Biochemist: The target is a PilZ domain-containing protein from Shewanellaceae: MPTTEKRRSTRIELDYLKVQLEWTDDNGLPRHQIVSCMDISQIGIRFECPFPFSLGSYVCITFNPGTDIAISVTGQVCRCATQALDTFHVALQINLEDAPQDFGEMN

The starting nanobody, numbered sequentially along its chain, is: QVQLQESGGGLVQAGGSLRLSCAASGSISGLGQITWYRQAPGKQREWVATMISEWLKKYASSVEGRFTLSRDNAKNTVYLQMNSLKPEDTAVYYCNLIQRGVEYWGQGTQVTVSS

Co-folded model of the target and the binder:
């Protein structure tokens, strides 16, 4: 009923599934890191990591990295919340139209 | 701690359809990554399909376009809809759940496709 609902998508808990992040840091260097993915929706992914990200950063997330069943998506950081010392919850907004898709139909 | 139960297997003629279910019970903190594998007699287990979420799925090329994954989170159940079945799809189908770094396997359900 409320059409001004802030949340448009159902969130699916991923129970801190390990994923690989890939991004380019502020110095232009490629970086990668294994982190824990907390949940996913149609438009967003949240993960926990030991360092923060700048809002608007592009990040590629790969599920099952290094395997034949790997699935990758790209998004931009839309929220970064400090939870504790060296613990951050980061939200990506997924841009499915820019994601490289080999086998997946997204929608 | 977590138990997986596959169901929905059976005997079907080529061109037919079956829907497999993988129901999870026990100490579940949500459905994580669910993967279906199959194993035909005398062959190694092969990957069939993986579901990260209803928006992130991947299928083996041999089944893409014919098989579809879906889920019912209220029932902690994942479904594999298998259409246009071929004799080559004959196998025991297993579901696999990864939760907190631990793999869980069901006992399997037999699918037999007659020509």
């Amino acid at each position: 009923m409320p059409t001004t609902e802030k949340r448009r998508s159902t969130r699916i808990e991923l129970d801190y599934l390990k994923v690989q992040l890939e991004w380019t840091d502020d110095n232009g260097l490629p970086r990668h890191q294994i982190v824990s993915c907390m949940d996913i929706s149609q438009i967003g992914i949240r993960f926990e990591c030991p360092f923060p990200f700048s809002l608007g950063s592009y990040v590629c997330i790969t599920f099952n990295p290094g395997t034949d069943i790997a699935i990758s998506v790209t998004g931009q950081v839309c929220r970064c919340a400090t939870q504790a010392l060296d613990t951050f919850h980061v939200a990506l907004q997924i841009n499915l139209e820019d994601a490289p898709q080999d086998f997946g139909e997204m929608n | 701690q977590v138990q997986l139960q596959e169901s929905g297997g059976g005997l079907v003629q080529a061109g037919g359809s079956l829907r497999l279910s993988c129901a999870a019970s026990g100490s579940i903190s949500g459905l994580g990554q669910i993967t279906w594998y199959r194993q035909a007699p005398g062959k190694q287990r092969e990957w069939v399909a993986t579901m990260i979420s209803e928006w992130l799925k991947k299928y083996a090329s041999s089944v893409e376009g014919r098989f579809t994954l879906s889920r019912d989170n209220a029932k902690n159940t994942v479904y594999l809809q298998m259409n246009s079945l071929k004799p080559e799809d004959t196998a025991v189908y297993y579901c696999n759940l990864i939760q907190r770094g631990v793999e869980y396997w069901g006992q399997g359900t037999q699918v037999t496709v007659s020509s």

Structural biologist: The structures are models, so every effect on binding is a prediction, not a measurement.

Biochemist: Take S29R, L56A, K58L and I98L together. The binder's S29 hydrogen-bonds to target D15, L56 nestles among I40, F63, I71 and V73, K58 hydrogen-bonds to the backbone of D68 and A70, and I98 touches L17. Is this variant predicted to bind worse?

Structural biologist: Yes, far worse, with no reliable placement on the target. Lost hydrophobic bulk and hydrogen bonds could both matter, but no swap is isolated.

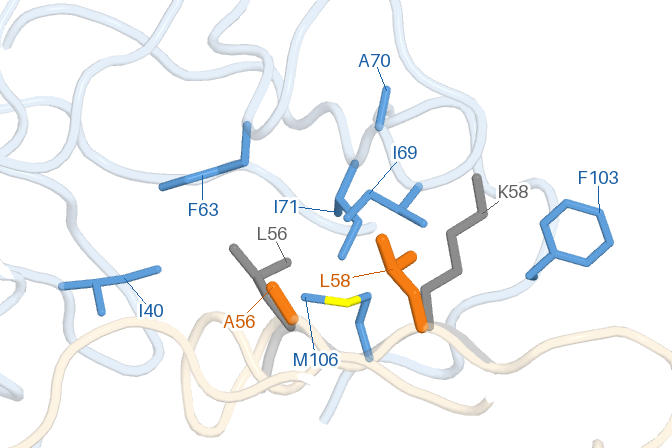
K58L and L56A overlaid on the earlier pose near target I40, F63 and I71, with old side chains gray, new ones orange and target residues blue. Dashes in these pictures mark polar contacts in a single prediction; the text goes by what most predictions agree on, which may be fewer bonds.

Biochemist: Another variant combines S29R, L56F, K58H and R100Y. In CDR3, R100 forms a salt bridge with target D15. Is the predicted effect enhancing, neutral or detrimental?

Structural biologist: Strongly detrimental, again without a trustworthy pose. Several polar anchors change at once, so the cause is unclear. The starting design remains the incumbent.

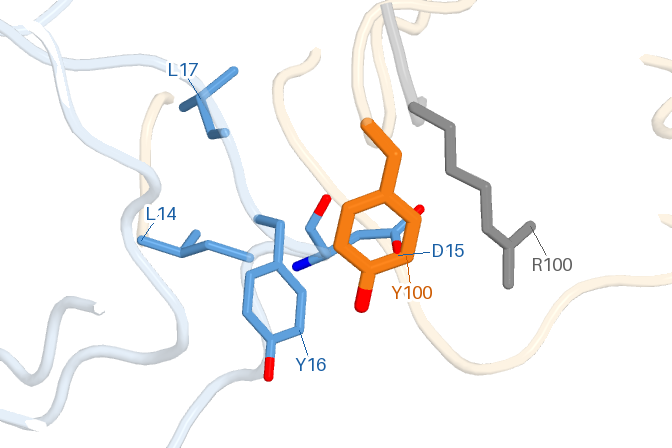
R100Y overlaid on the earlier pose beside target D15 and Y16.

Biochemist: Q33, in CDR1, touches target L17 and hydrogen-bonds to N64. Could Q33E cost the binder some grip?

Structural biologist: Yes, the predicted grip loosens, and the model finds no convincing pose. A charge beside hydrophobic L17 may be costly, and glutamate lacks glutamine's side-chain hydrogen-bond donor.

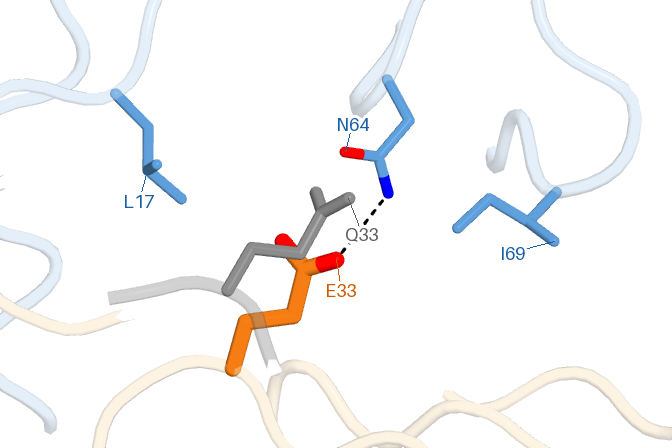
Q33E near target L17 and N64.

Biochemist: K57, in CDR2, only grazes target I71. Is K57R expected to bind worse?

Structural biologist: No, about equally. Arginine brushes I71 and E105, probably too lightly to matter, and the incumbent keeps lysine.

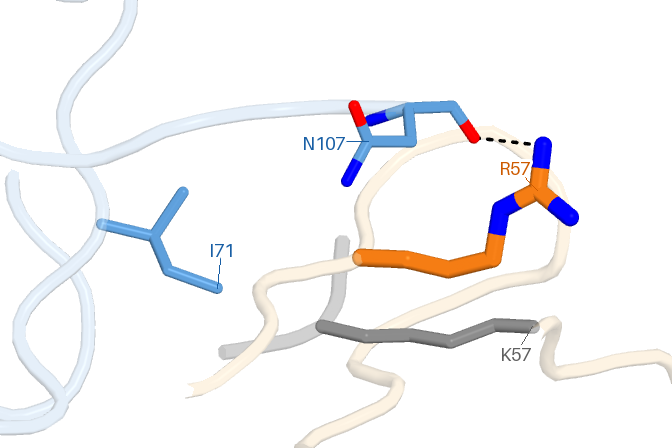
K57R near target I71 and N107.

Biochemist: L31, in CDR1, skims target I12 and E13. How would you classify the predicted effect of L31I?

Structural biologist: Neutral, so leucine stays. Isoleucine skims the same residues, suggesting that branching matters little in this pose, although the binder's K58 loses its hydrogen bond to D68.

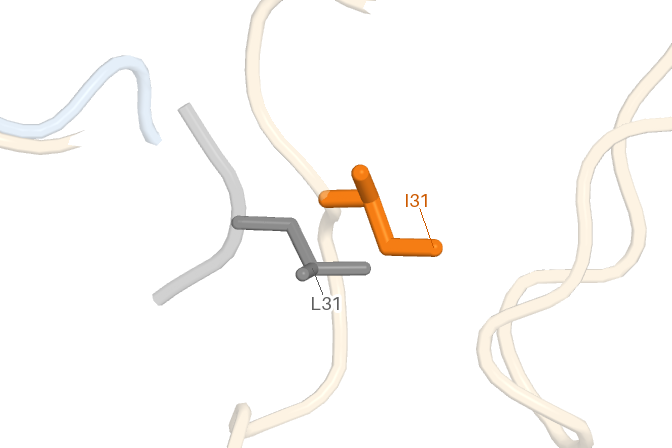
Close-up of L31I on the binder.

Biochemist: W55, in CDR2, lies against target S41 and Q42. Could W55Y weaken the hold?

Structural biologist: No, the modelled hold is about the same. Tyrosine covers those residues too, and binder I52 picks up target I71. A smaller ring apparently suffices, but the swap isn't retained.

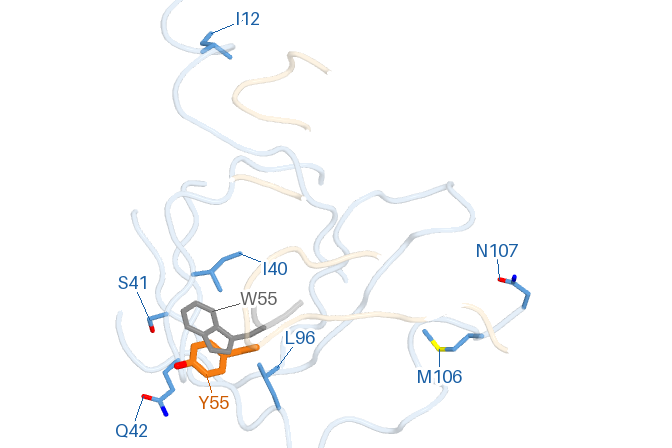
W55Y beside target S41 and Q42.

Biochemist: L56 occupies the target's hydrophobic patch of I40, F63, I71 and V73. Is L56F alone predicted to bind worse?

Structural biologist: Yes, worse. The pose shifts, and the ring meets I40, I45 and P100 while leaving F63, I71 and V73. Binder K58 also loses its bond to D68. Incomplete coverage of the patch may explain the decline.

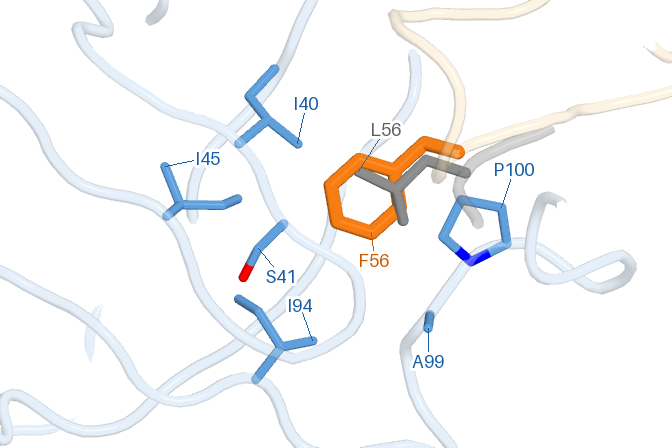
L56F near target I40, I45 and P100, with the old binder overlaid on the new pose.

Biochemist: Now G32A, E54G, W55F and L56Y. G32 grazes target L14, E54 grazes I12, W55 covers S41 and Q42, and L56 sits in that patch. Enhancing, neutral or detrimental in the model?

Structural biologist: Enhancing, and this becomes the incumbent. In a shifted pose, Y56 keeps leucine's partners and adds target I45 and P100, while F55 adds I40 and P100. A32 and G54 make no lasting contact, but binder L31 now reaches M38, D39 and I40. Broader hydrophobic coverage plausibly helps, though no single swap can claim the credit.

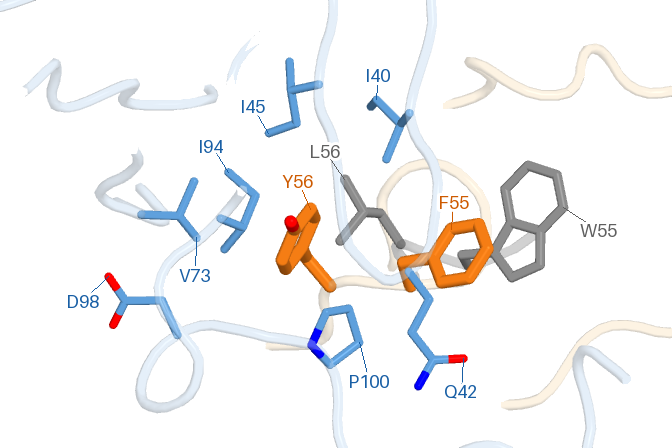
L56Y and W55F near target I40, Q42, I45, V73 and P100.

Biochemist: From there, take L31N, F55W, Y56L and Q99R. L31 touches target Y16 and the C37 to I40 strand, F55 and Y56 cover the surface around I40, and Q99 has no stable partner. Could these cost some grip?

Structural biologist: No, the predicted grip stays about level, and the incumbent stands. N31 hydrogen-bonds to the backbone of target D15, C37 and M38. W55 trades P100 for M106, L56 holds only I40 and F63, and R99 stays free. The new hydrogen bonds may offset the lost packing.

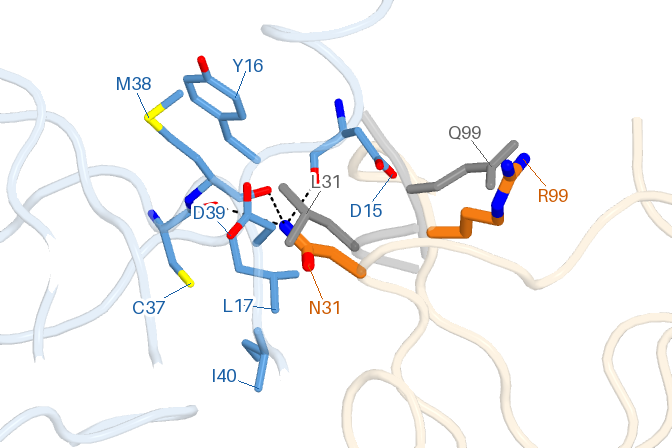
L31N and Q99R with target D15, C37 and M38.

Biochemist: G30, in CDR1, makes no consistent contact. Is G30S expected to bind worse?

Structural biologist: No, better, and it joins the incumbent. Serine merely brushes target D15, which hardly explains the gain. Replacing flexible glycine might steady the loop.

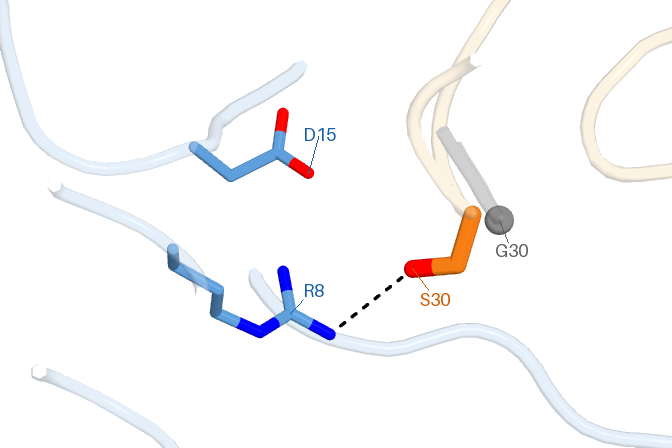
G30S near target R8 and D15.

Biochemist: G54, in CDR2, lightly touches target M106. Which class does the prediction give G54I?

Structural biologist: Neutral, so glycine stays. Isoleucine only skims F103 and G104, and probably buries too little surface to help.

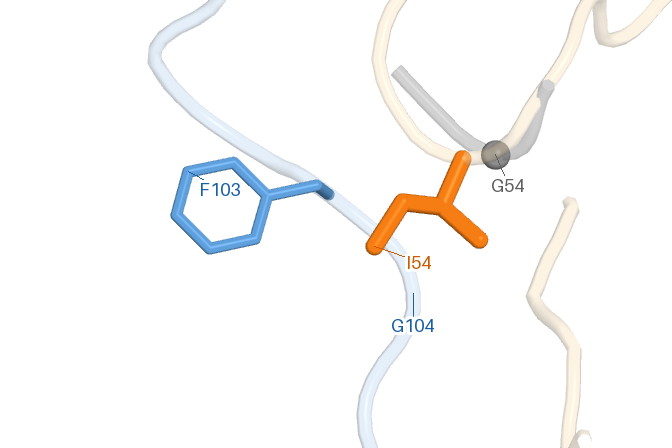
G54I near target F103 and G104.

Biochemist: Consider L31F, F55Y, Y56R and Y59F. L31 rests against target D15, Y16 and C37 to I40, F55 and Y56 surround I40, and Y59 grazes E105. Could these loosen the grip?

Structural biologist: Yes, the predicted grip loosens greatly, with no dependable pose. Arginine's charge in the hydrophobic patch is a reasonable suspect, but the other swaps may contribute.

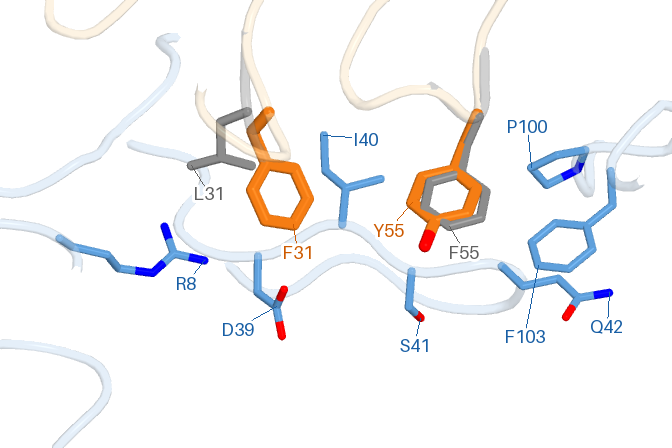
L31F and F55Y overlaid on the earlier pose near target D39, I40 and Q42.

Biochemist: A32, in CDR1, has no regular contact with the target. Is the reversion A32G predicted to bind worse?

Structural biologist: Yes, far worse. The pose shifts, G32 and S30 lie near target E13, and L31 loses D15, Y16 and C37. Alanine probably holds the loop in a shape that presents L31, so a residue can matter without touching the target.

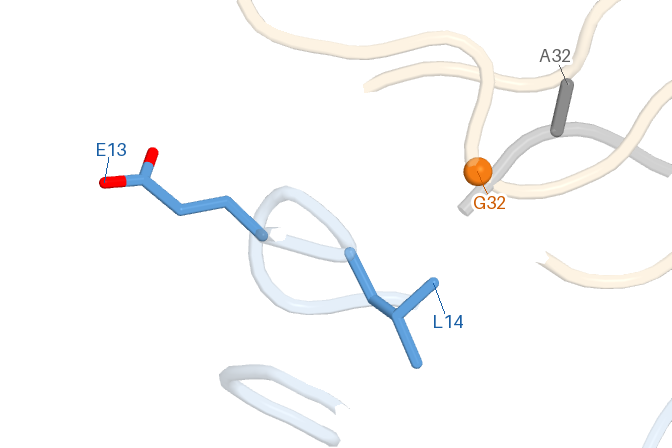
A32G near target E13 and L14.

Biochemist: I52, in CDR2, leans on target F63. Is I52T computed to be enhancing, neutral or detrimental?

Structural biologist: Strongly detrimental. Threonine still reaches F63, while binder T50 gains I69 and L31 loses C37. Those small changes don't explain so large a drop, but a smaller, polar side chain may suit this hydrophobic spot poorly.

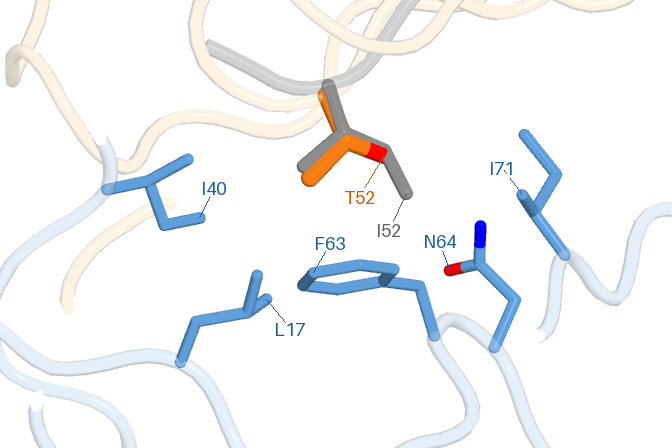
I52T near target F63 and I71.

Biochemist: L31 spans target D15, Y16 and the strand leading to I40. Could L31G cost some grip?

Structural biologist: Yes, a great deal in the prediction. The pose moves, and glycine just grazes I12, E13 and L14. Binder S29 loses its hydrogen bond to D15, and S53 leaves I40. A side chain here seems to anchor CDR1, whether by leucine's packing or asparagine's hydrogen bonds.

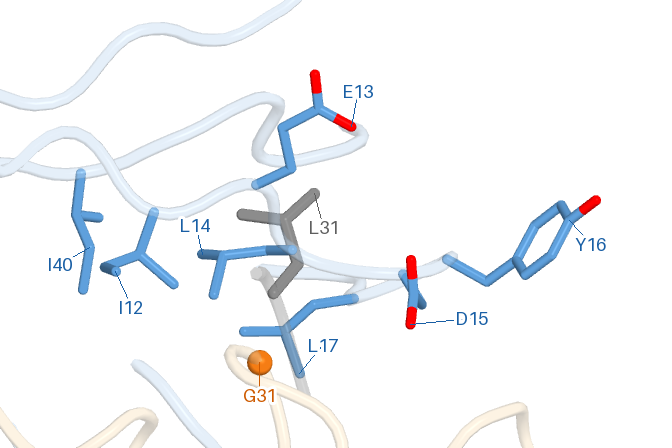
L31G near target I12, E13, L14 and D15.

Biochemist: The binder's R100 pairs with target D15. Is R100L expected to bind worse?

Structural biologist: Yes, worse. The pose shifts, leucine settles against Y16, and binder L31 gains L17. These contacts apparently cannot replace the salt bridge.

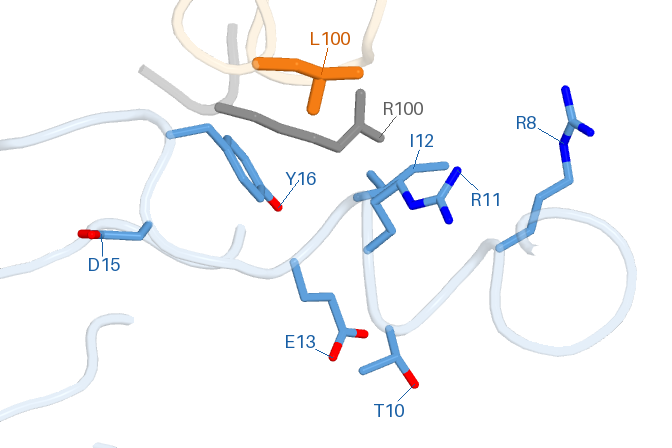
R100L near target D15 and Y16.

Biochemist: Take L31V, F55W, K57R and R100Y. L31 and F55 flank target I40, K57 now forms a salt bridge with E105, and R100 has its own with D15. How do you classify the predicted effect?

Structural biologist: Strongly detrimental, with no credible pose, so the incumbent is unchanged. Removing the charge opposite D15 fits the R100L result, though the swaps can't be separated.

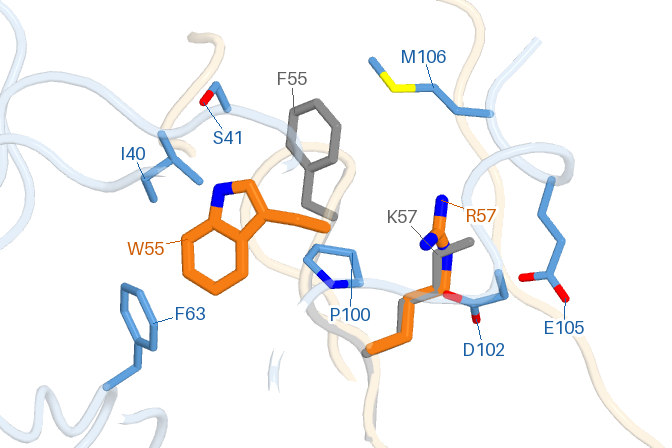
F55W and K57R overlaid on the earlier pose near target I40, P100 and E105.

Biochemist: T50, in CDR2, just reaches target I69. Could T50I weaken the grip?

Structural biologist: No, the predicted grip tightens, making this the incumbent. Isoleucine sits snugly against I69, and framework W47 gains target D68. Exchanging a hydroxyl for more hydrocarbon probably suits that nonpolar neighbor.

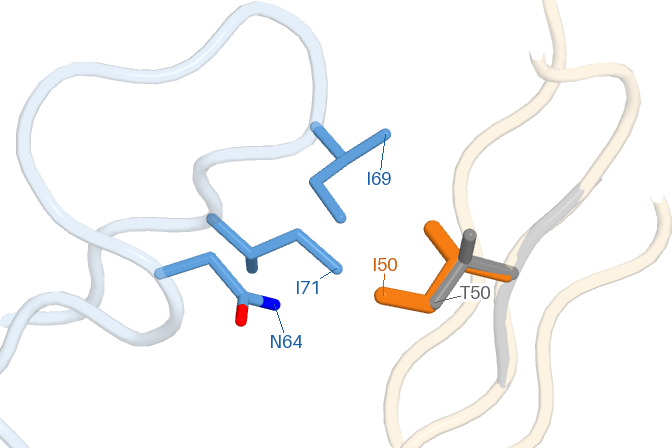
T50I near target I69 and I71.

Biochemist: Y56 fills the space among target I40, I45, F63, I71, V73 and P100. Is Y56N predicted to bind worse?

Structural biologist: Yes, far worse. Asparagine only brushes I40, F63, I71 and V73, and binder L31 loses C37. It is probably too small and polar for this patch.

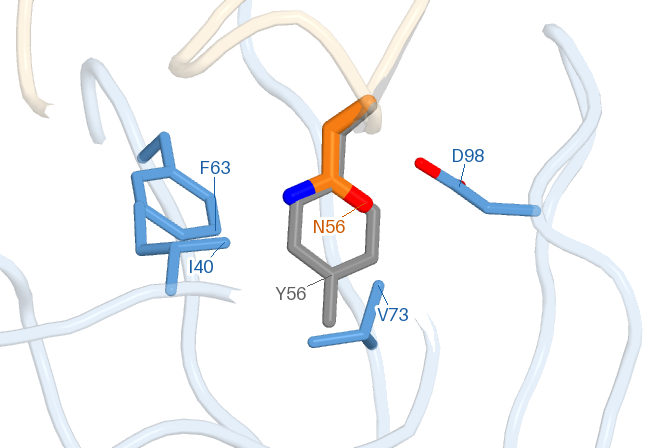
Y56N near target I40, F63 and V73, with the old binder overlaid on the new pose.

Biochemist: Which design is best overall?

Structural biologist: The one carrying G30S, G32A, T50I, E54G, W55F and L56Y. It is predicted to bind far better than the start, with moderate confidence in its interface: QVQLQESGGGLVQAGGSLRLSCAASGSISSLAQITWYRQAPGKQREWVAIMISGFYKKYASSVEGRFTLSRDNAKNTVYLQMNSLKPEDTAVYYCNLIQRGVEYWGQGTQVTVSS

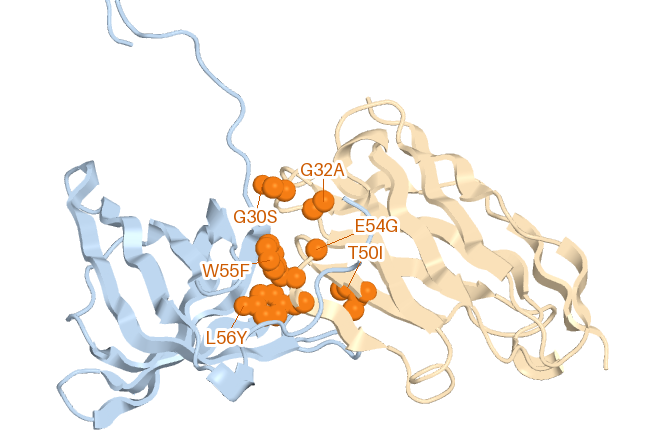
The final complex, with the target pale blue, the binder pale orange and side chains that differ from the start as orange spheres.

Biochemist: What does this target want from a binder?

Structural biologist: The predictions favor hydrophobic coverage around target I40, F63, I69 and I71. In CDR2, that means isoleucines at 50 and 52, an aromatic ring at 55 and a substantial side chain at 56. The best design uses tyrosine there, though its gain comes with other swaps, and phenylalanine alone fares worse than the starting leucine.

In CDR1, they favor leucine at 31 against the target's C37 to I40 strand, with asparagine a possible alternative, and serine at 30 and alanine at 32, perhaps for loop shape. The polar contacts to preserve are binder S29 and R100 with target D15, Q33 with N64, and K58 with the backbone of D68 and A70, although S29 and K58 are never changed alone.

The models argue against glycine at 31 or 32, small polar residues at 52 or 56, a negative charge at 33, and losing the positive charge at 100.